Redesigning a minibinder against Csa3

The target is the Csa3 CRISPR-associated Rossmann-like domain-containing protein from Sulfolobus sp.

Target sequence: MDKYTIIATIGFTSDFLLRRVFDLGKDSVNEIIPIALETDTDSKTRIEKAFTNIENVLKTVGVNIHPLEFIKIENGIARAREILIRASSDSTVDLFLTGGPRILITITIISALTLPSDLSKRIRITTYGEAFEGKFSINVGTITSFLSLDDLDRKILNTIKNFGSEKVSGLKIVKYLREPKSTVYKKLRDLEEKSLVKSTEKGWKLEDDVKKLL

Starting binder, the first template: DDDDEDFEDFFKDEFKTLKEFLKQGKVALPFPLDDEQFKRLFKFFQKFFDFIGDDDDDDDDRRRRR

In silico complex, binder last:
Amino acid sequence: MDKYTIIATIGFTSDFLLRRVFDLGKDSVNEIIPIALETDTDSKTRIEKAFTNIENVLKTVGVNIHPLEFIKIENGIARAREILIRASSDSTVDLFLTGGPRILITITIISALTLPSDLSKRIRITTYGEAFEGKFSINVGTITSFLSLDDLDRKILNTIKNFGSEKVSGLKIVKYLREPKSTVYKKLRDLEEKSLVKSTEKGWKLEDDVKKLL
Amino acid sequence: DDDDEDFEDFFKDEFKTLKEFLKQGKVALPFPLDDEQFKRLFKFFQKFFDFIGDDDDDDDDRRRRR
């Protein structure tokens, strides 16, 4: 049974992380690594207060949570990268980025994008929308694979998207793009190996995370 | 071009520093970072932060200032 390591950015609000733990199920959470941005004394006090509340609740229900670590901007990418490598080497990572300042979240996402594919495929970026309206999640490996694509790859993905939610035959893609059949089919296989498209009996479809990037 | 201008306004000071940091190769990425890839990365950040939104949390306001 796979368990999650949650890496969480901590701001002034305790409710986000607590909600995430119970959404996953407390028995599915192996450990939580909380990080915050090193900042002025007043902000630090508010962050520590929110964290104390989180810590008290989670320890009461038996969820392992690490001490809060404050990250400095000047070495934040290097430090976040170390945390991500350690966690993704041993577990599936829920990279929970709802709390904290945008610069901390940005540093953390960039750090995840630096990882090799064998690690990044084990990391999902997750967050809640405003007022807990909706949930967003995306595999980091999908982001890096998408960013490595050439123009024809992107045309193929957009063609599948433009035909709507229906599966699209390879021959329809070839006809629409007016590209050689063998070239398009090789690209479709390469995209499938990268988990960006999926072959079905009725044709090709986009993987869900790719739709979020198009 | 419009996407670049909107994104830069959103992350003014931090983004300029980060853009130069990434372009100078101080962060090793598993993909080349040309202008088109840079735009795609920034569109992802814009969509991500638009989804989180501006809550009543003081943290969100301070994120824009830092």
């Amino acid at each position: 049974m796979d368990k999650y390591t949650i890496i969480a950015t901590i701001g002034f609000t305790s409710d986000f992380l607590l909600r995430r733990v119970f959404d996953l199920g407390k028995d599915s959470v192996n450990e939580i690594i909380p990080i915050a941005l090193e900042t002025d004394t007043d902000s630090k006090t508010r962050i520590e207060k929110a964290f104390t509340n989180i810590e008290n609740v989670l320890k009461t229900v038996g969820v392992n949570i690490h001490p809060l670590e404050f990250i400095k901007i000047e070495n934040g990418i290097a430090r976040a990268r170390e945390i991500l490598i350690r966690a993704s080497s041993d577990s599936t990572v829920d990279l929970f980025l709802t709390g904290g300042p945008r610069i901390l979240i940005t540093i953390t996402i960039i750090s995840a994008l630096t990882l090799p594919s064998d690690l990044s495929k084990r990391i999902r970026i997750t967050t809640y929308g405003e007022a807990f309206e909706g949930k967003f999640s995306i595999n980091v490996g999908t982001i890096t694979s998408f960013l490595s694509l050439d123009d024809l790859d992107r045309k193929i993905l957009n063609t599948i998207k433009n035909f709507g939610s229906e599966k699209v035959s390879g021959l329809k893609i070839v006809k629409y793009l007016r590209e050689p059949k063998s070239t398009v089919y090789k690209k479709l296989r390469d995209l499938e190996e990268k988990s960006l498209v999926k072959s079905t009996e009725k044709g090709w479809k986009l993987e869900d995370d790719v739709k979020k990037l198009l | 071009d419009d996407d670049d201008e909107d994104f830069e306004d959103f992350f003014k000071d931090e983004f300029k520093t980060l853009k130069e940091f990434l372009k100078q190769g101080k962060v090793a990425l598993p993909f080349p970072l040309d202008d088109e890839q840079f735009k795609r990365l920034f569109k992802f950040f814009q969509k991500f932060f638009d989804f989180i939104g501006d809550d009543d949390d003081d943290d969100d306001d301070r994120r824009r200032r830092r």

Every structure and every change in binding described here is computed, not measured.

Could V27Q, D57V and R62H boost the binder's predicted affinity? In its loops, Val27 rests on target Ile77 and Thr114, Asp57 grazes target Phe12 and Thr13, and Arg62 hydrogen-bonds to target Thr39 and salt-bridges to target Asp40.

Result: No, predicted binding stays level, and the template is kept. The binder shifts and none of the new residues holds a lasting contact, so the old contacts seem dispensable.

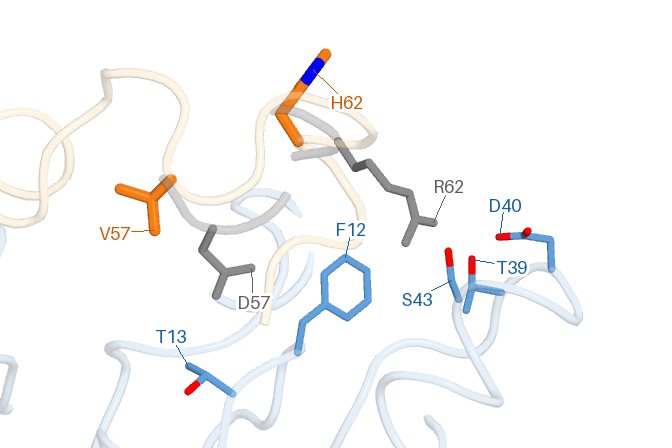
R62H and D57V near target Phe12, Thr13, Thr39 and Asp40, with old side chains gray, new ones orange and target residues blue. Dashes in these pictures mark polar contacts in a single prediction; some don't hold up in repeat predictions, and the text doesn't count them.

Are D55K and R64W predicted to make the binder bind better? In its charged tail, Asp55 lies against the similarly negative target Glu130, while Arg64 has no stable partner.

Result: No, computed binding is about the same, so the template stands. Lys55 only brushes Glu130, Trp64 meets target Pro101, and binder Asp58 leaves target Phe12. Removing the charge repulsion brings no evident reward.

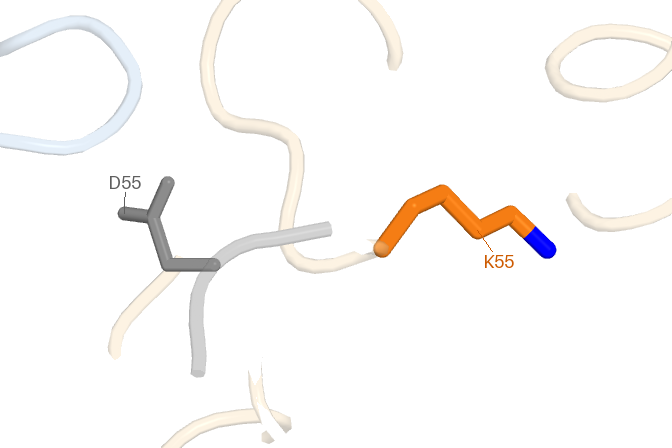
D55K, with no target residue close enough to draw.

What do R62K and R64Y do to computed affinity? Binder Arg62 bonds to target Thr39 and Asp40, and Arg64 is unengaged.

Result: They leave predicted affinity alone, and neither is kept. Lys62 loses both bonds, while Tyr64 settles on target Phe12, Gly100 and Pro101, making a backbone hydrogen bond to Phe12. The tail may simply trade one weak attachment for another.

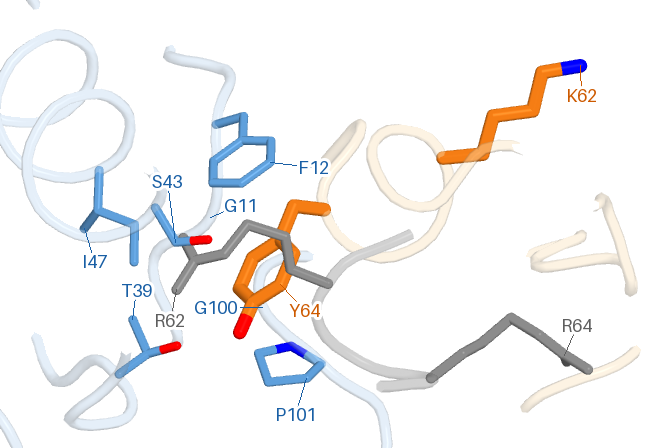
R64Y and R62K near target Phe12, Thr39, Gly100 and Pro101.

What happens with L18D, F45W and F51D? Leu18, in the binder's first helix, touches target Ile110. In its second helix, Phe45 touches target Thr106 and Ile109, and Phe51 covers target Thr127 to Gly129 and Gly134 to Phe136.

Result: Predicted binding gets far weaker, and the mutant is discarded. No reliable complex emerges. Burying negative charges where oily side chains sat is a likely cause, though the bulkier tryptophan may contribute.

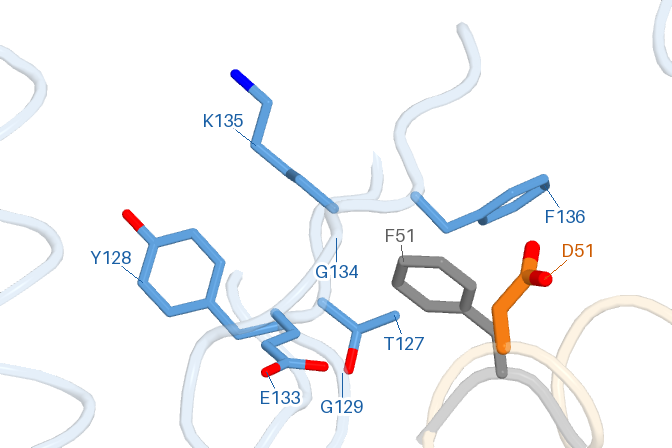
F51D beside target Thr127 to Gly129 and Glu133 to Phe136.

Are L29F and R63L expected to loosen the binder's hold? Leu29, in the loop between its helices, contacts target Leu113 and Thr114. Its tail residue Arg63 lies against target Arg102, another positive charge.

Result: No, the modelled hold becomes firmer, and this mutant becomes the template. Phe29 also reaches target Ile110, and Leu63 nestles among target Gly11, Phe12, Ile47, Gly100 and Pro101. Added nonpolar contact and reduced repulsion could both help, but neither substitution is tested alone.

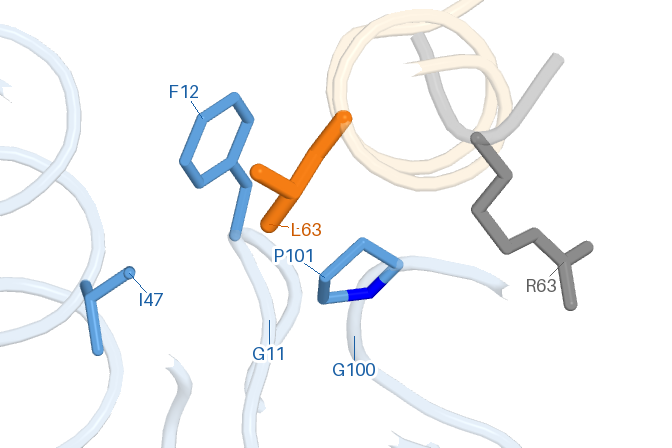
R63L among target Gly11, Phe12, Ile47, Gly100 and Pro101.

Could E36L, F45L and R64N boost modelled affinity? In the binder's second helix, Glu36 has no regular partner and Phe45 rests on target Thr106 and Ile109. Tail residue Arg64 now skims target Arg102.

Result: No, binding is expected to stay level, and the template is unchanged. Leu36 remains unengaged, Leu45 keeps Ile109, and Asn64 finds target Phe12 and Pro101. Position 45 apparently can manage with a smaller hydrophobic residue.

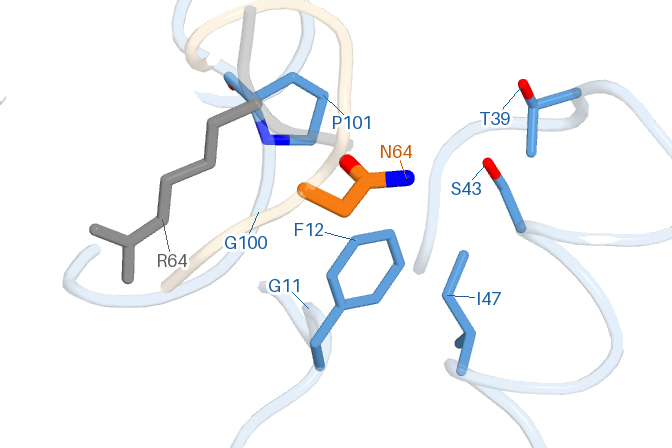
R64N near target Phe12, Gly100 and Pro101.

Do R40I and F51L improve computed binding? In the binder's second helix, Arg40 touches target Leu147 and the positive Arg154, while Phe51 spreads over the target's Thr127 to Phe136 region.

Result: No, predicted binding stays about the same, so neither is adopted. Ile40 contacts target Phe146 and Leu147, and Leu51 retains only target Gly129 and Phe136. The binder shifts, and new contacts from its first helix may offset the loss.

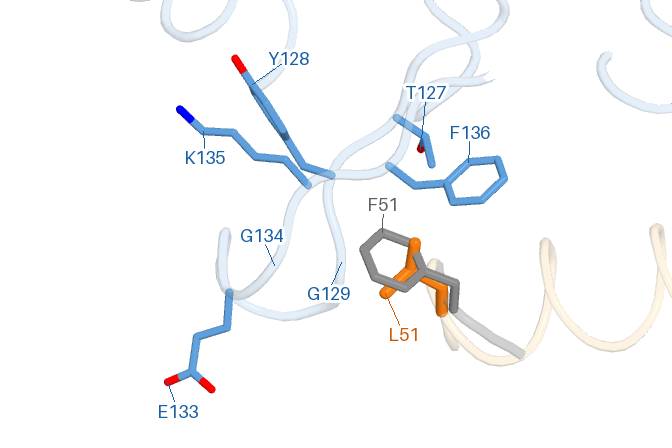
F51L beside target Thr127, Gly129 and Phe136.

What do V27I and F49D do to modelled affinity? Binder Val27 touches target Ile77, and Phe49, in the second helix, lies on target Arg102 and Ile105.

Result: They reduce predicted affinity, and the template stays. Ile27 keeps its contact, whereas Asp49 forms a salt bridge with Arg102 but loses Ile105. The ion pair probably fails to replace the ring's packing.

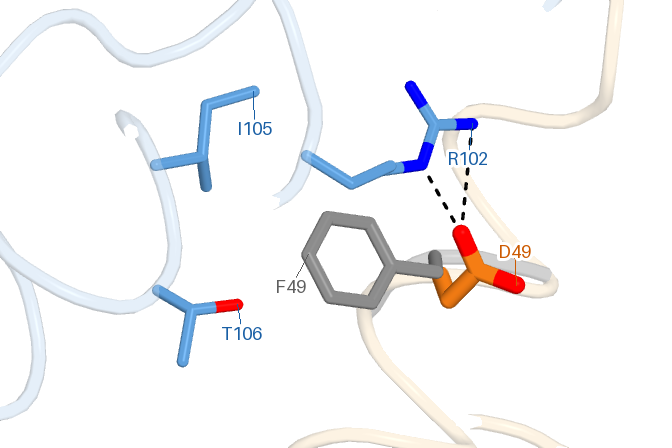
F49D beside target Arg102, Ile105 and Thr106.

What happens if we go with F21L and D60L? Phe21, in the binder's first helix, leans on target Ile77, and tail residue Asp60 has no lasting contact.

Result: Computed binding is roughly unchanged, and the mutant is set aside. Leu21 scarcely reaches Ile77, while Leu60 lands on target Phe12, Gly100 and Pro101. A small loss and a small gain may cancel.

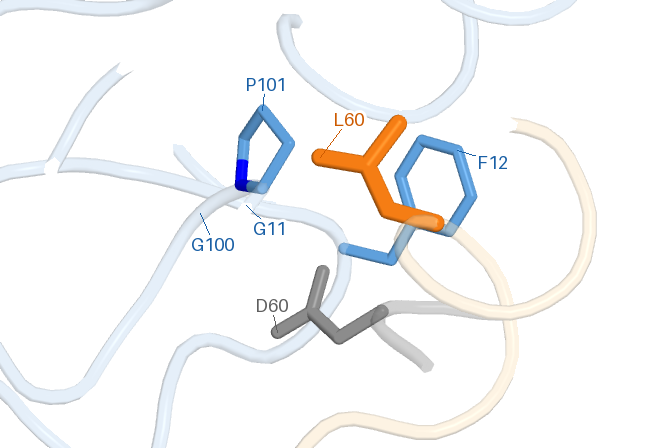
D60L near target Phe12, Gly100 and Pro101.

Do F31E, F49I and I52M weaken the modelled hold? Binder loop residue Phe31 sits on target Thr144, Leu147 and Ser148, and Phe49 on target Arg102 and Ile105. Binder Ile52 touches target Thr127 and shares a backbone hydrogen bond with target Glu130.

Result: Yes, the predicted hold is greatly reduced, and the template remains. The mutant has no dependable placement. Losing both aromatic rings, one to a charged residue, is a plausible cause, but blame cannot be divided.

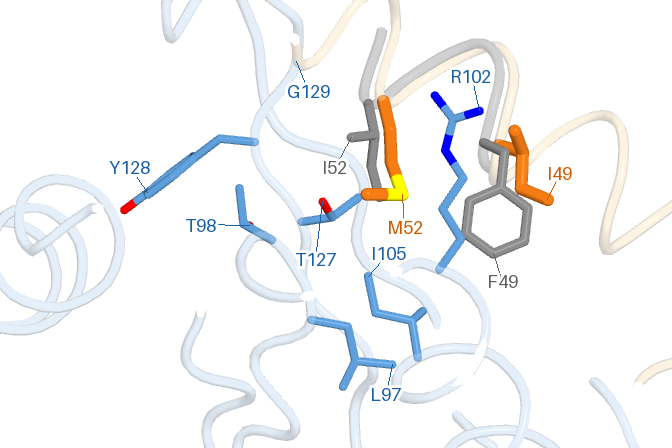
I52M and F49I near target Arg102, Ile105 and Thr127.

Could L41A, K47Q and F48L boost predicted affinity? In the binder's second helix, Leu41 grazes target Leu113 and Leu147, and Lys47 grazes target Lys212 and Leu214. Phe48 fills a pocket of target Leu97, Ile105, Ile109, Ile125, Thr127 and Phe136.

Result: No, they are expected to reduce binding and are not kept. Ala41 and Gln47 make only glancing contacts, and Leu48 retains just Phe136. An underfilled pocket seems the best explanation.

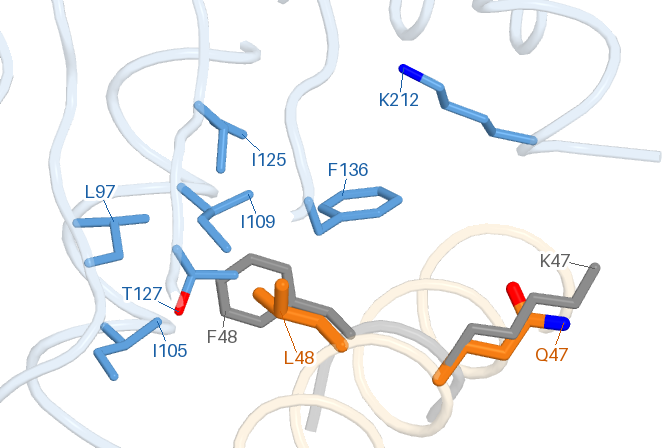
F48L and K47Q with target Leu97, Ile105, Ile109, Ile125, Phe136 and Lys212.

Are Q37D and F49T predicted to make the binder bind better? Gln37, in its second helix, touches target Leu147 and hydrogen-bonds to that residue's backbone and to target Arg154. Binder Phe49 covers target Arg102 and Ile105.

Result: No, it is predicted to bind far worse, so the template stands. Asp37 gains a salt bridge to Arg154 but lacks the amide needed to donate a hydrogen bond to Leu147. Thr49 loses Ile105. Both losses probably matter.

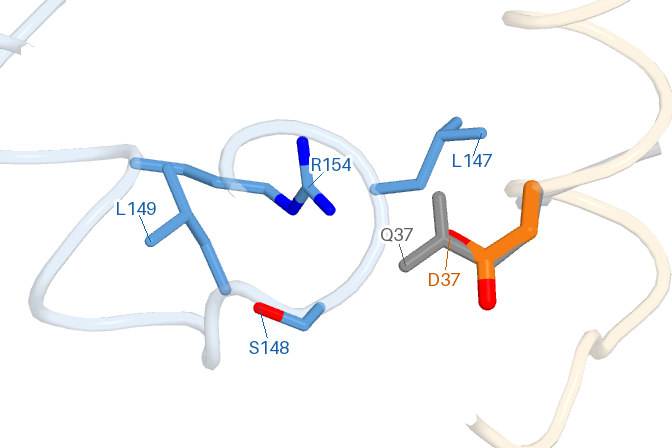
Q37D beside target Leu147, Ser148 and Arg154.

What do D58G and R64E do to computed affinity? In the binder's tail, Asp58 lightly touches target Thr13, and Arg64 skims target Arg102.

Result: Predicted affinity holds level, and both are dropped. Gly58 brushes target Phe12 and Pro101, and Glu64 finds no firm partner. Even a charge reversal seems to matter little here.

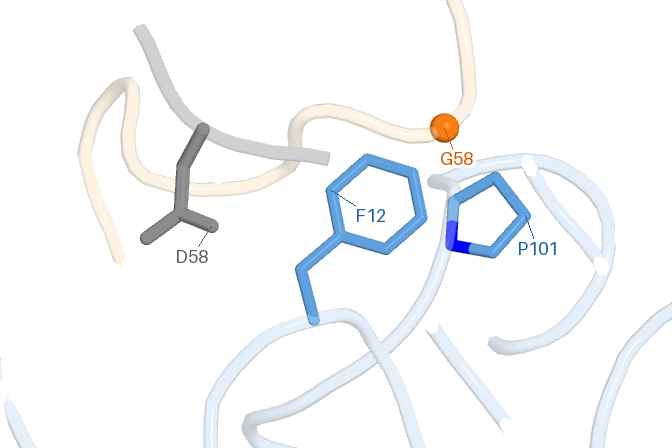
D58G near target Phe12 and Pro101.

What happens with F48E and L63M? Binder Phe48 occupies the hydrophobic pocket around target Ile105 and Ile109, and Leu63 sits by target Phe12 and Pro101.

Result: Predicted binding gets much weaker, and the template is retained. No trustworthy binding arrangement appears. Leucine to methionine is conservative, so the likelier cause is a charged glutamate in an oily pocket.

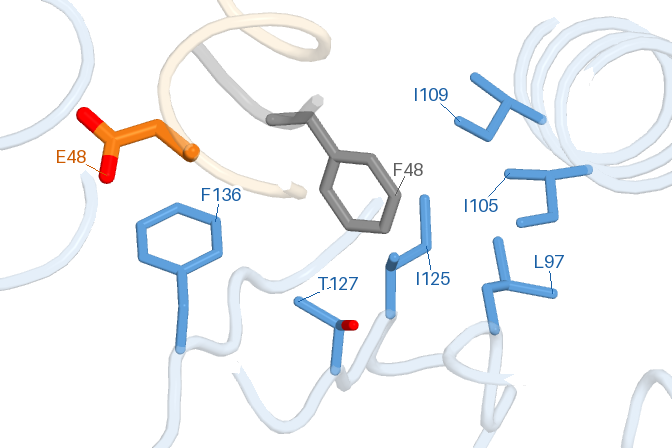
F48E among target Leu97, Ile105, Ile109, Ile125, Thr127 and Phe136.

Are P30F, L41V and F45H expected to reduce the hold? Binder loop residue Pro30 contacts target Thr114 and Thr144, Leu41 grazes target Leu113 and Leu147, and Phe45 rests on target Thr106 and Ile109.

Result: Yes, the modelled hold falls sharply, and the mutant is rejected. Its position on the target is uncertain. Histidine may be too polar for a site that accepts leucine, while losing proline or shortening Leu41 could disturb the binder's fold.

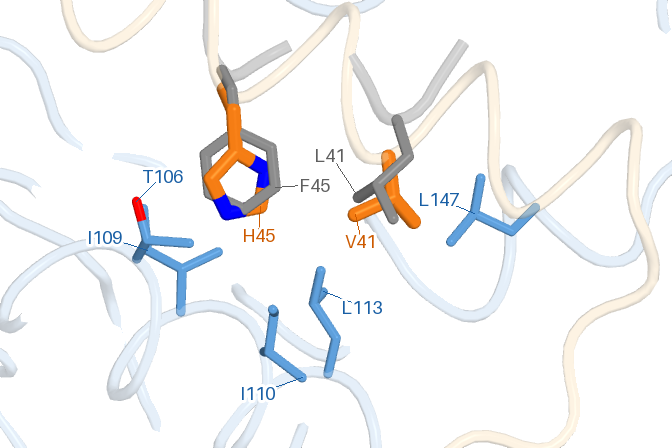
F45H and L41V near target Thr106, Ile109, Leu113 and Leu147.

Could A28V and D55Q boost modelled affinity? Binder loop residue Ala28 just reaches target Thr114, and Asp55 sits near the negative target Glu130.

Result: No, binding is expected to stay level, and the template carries on. Val28 remains marginal, and Gln55 touches target Phe16. As with lysine at 55, relieving this repulsion appears to achieve little.

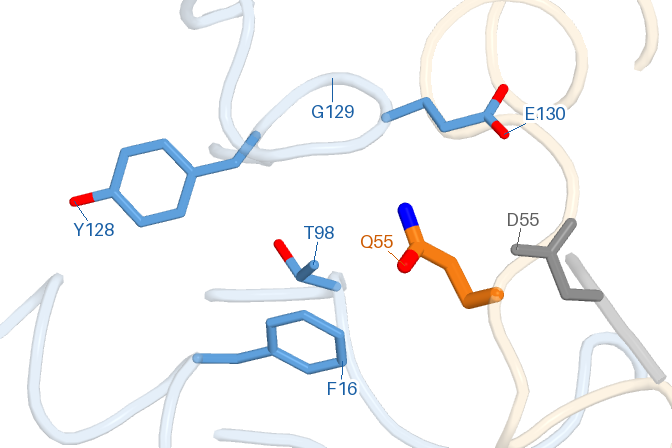
D55Q near target Phe16 and Glu130.

Do F29I, Q37N and D56E improve computed binding? Binder Phe29 contacts target Ile110, Leu113 and Thr114, Gln37 bonds to target Leu147 and Arg154, and tail residue Asp56 is unengaged.

Result: Yes, predicted binding goes up, and this mutant becomes the template. Ile29 keeps only Thr114, Asn37 keeps the backbone bond to Leu147 but not the bond to Arg154, and Glu56 stays free. These contacts do not explain the gain. The binder also shifts, bringing its Phe10 onto target Ile103 and Thr106 and its Phe11 onto Thr106, which may be what helps.

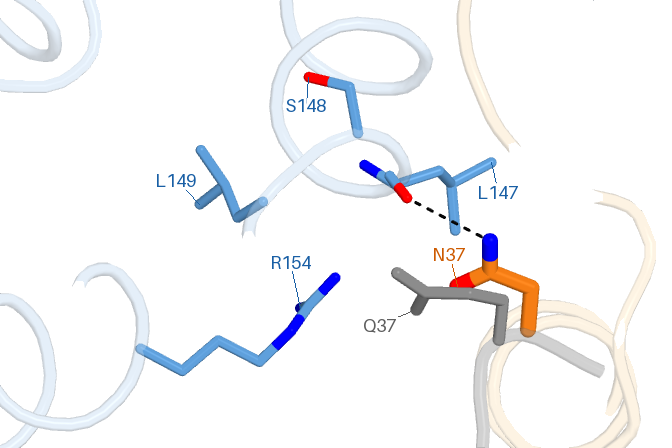
Q37N beside target Leu147, Ser148 and Arg154.

This last template is the best design, predicted with a confident interface to bind far better than the start. It carries L29I, Q37N, D56E and R63L, although Leu63 is no longer among its main contacts.

Final binder: DDDDEDFEDFFKDEFKTLKEFLKQGKVAIPFPLDDENFKRLFKFFQKFFDFIGDDEDDDDDRLRRR

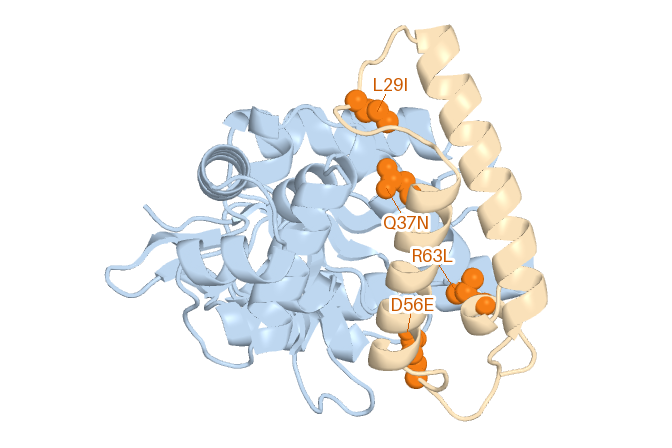
The final complex, with the target pale blue, the binder pale orange and side chains that differ from the start as orange spheres.

Since every mutant combines substitutions, lessons about single positions are inferences. The predictions favor a hydrophobic face on the binder's second helix: phenylalanine at 48 in the pocket around target Ile105 and Ile109, phenylalanine at 49 against target Arg102 and Ile105, and phenylalanine or leucine at 45 and 51. Binder Phe44 also packs on target Ile109 but is never varied.

Around that core, they favor Phe31 and an amide at 37 against target Leu147, Leu41 beside them, and nonpolar first-helix residues such as Phe10, Phe11 and Leu18 along target Ile103 to Ile110. They disfavor acidic residues at 18, 31, 37, 48, 49 and 51, even where a salt bridge forms, and smaller side chains at 48 and 49. Changes to the charged tail, with the possible exception of R63L, show little predicted benefit.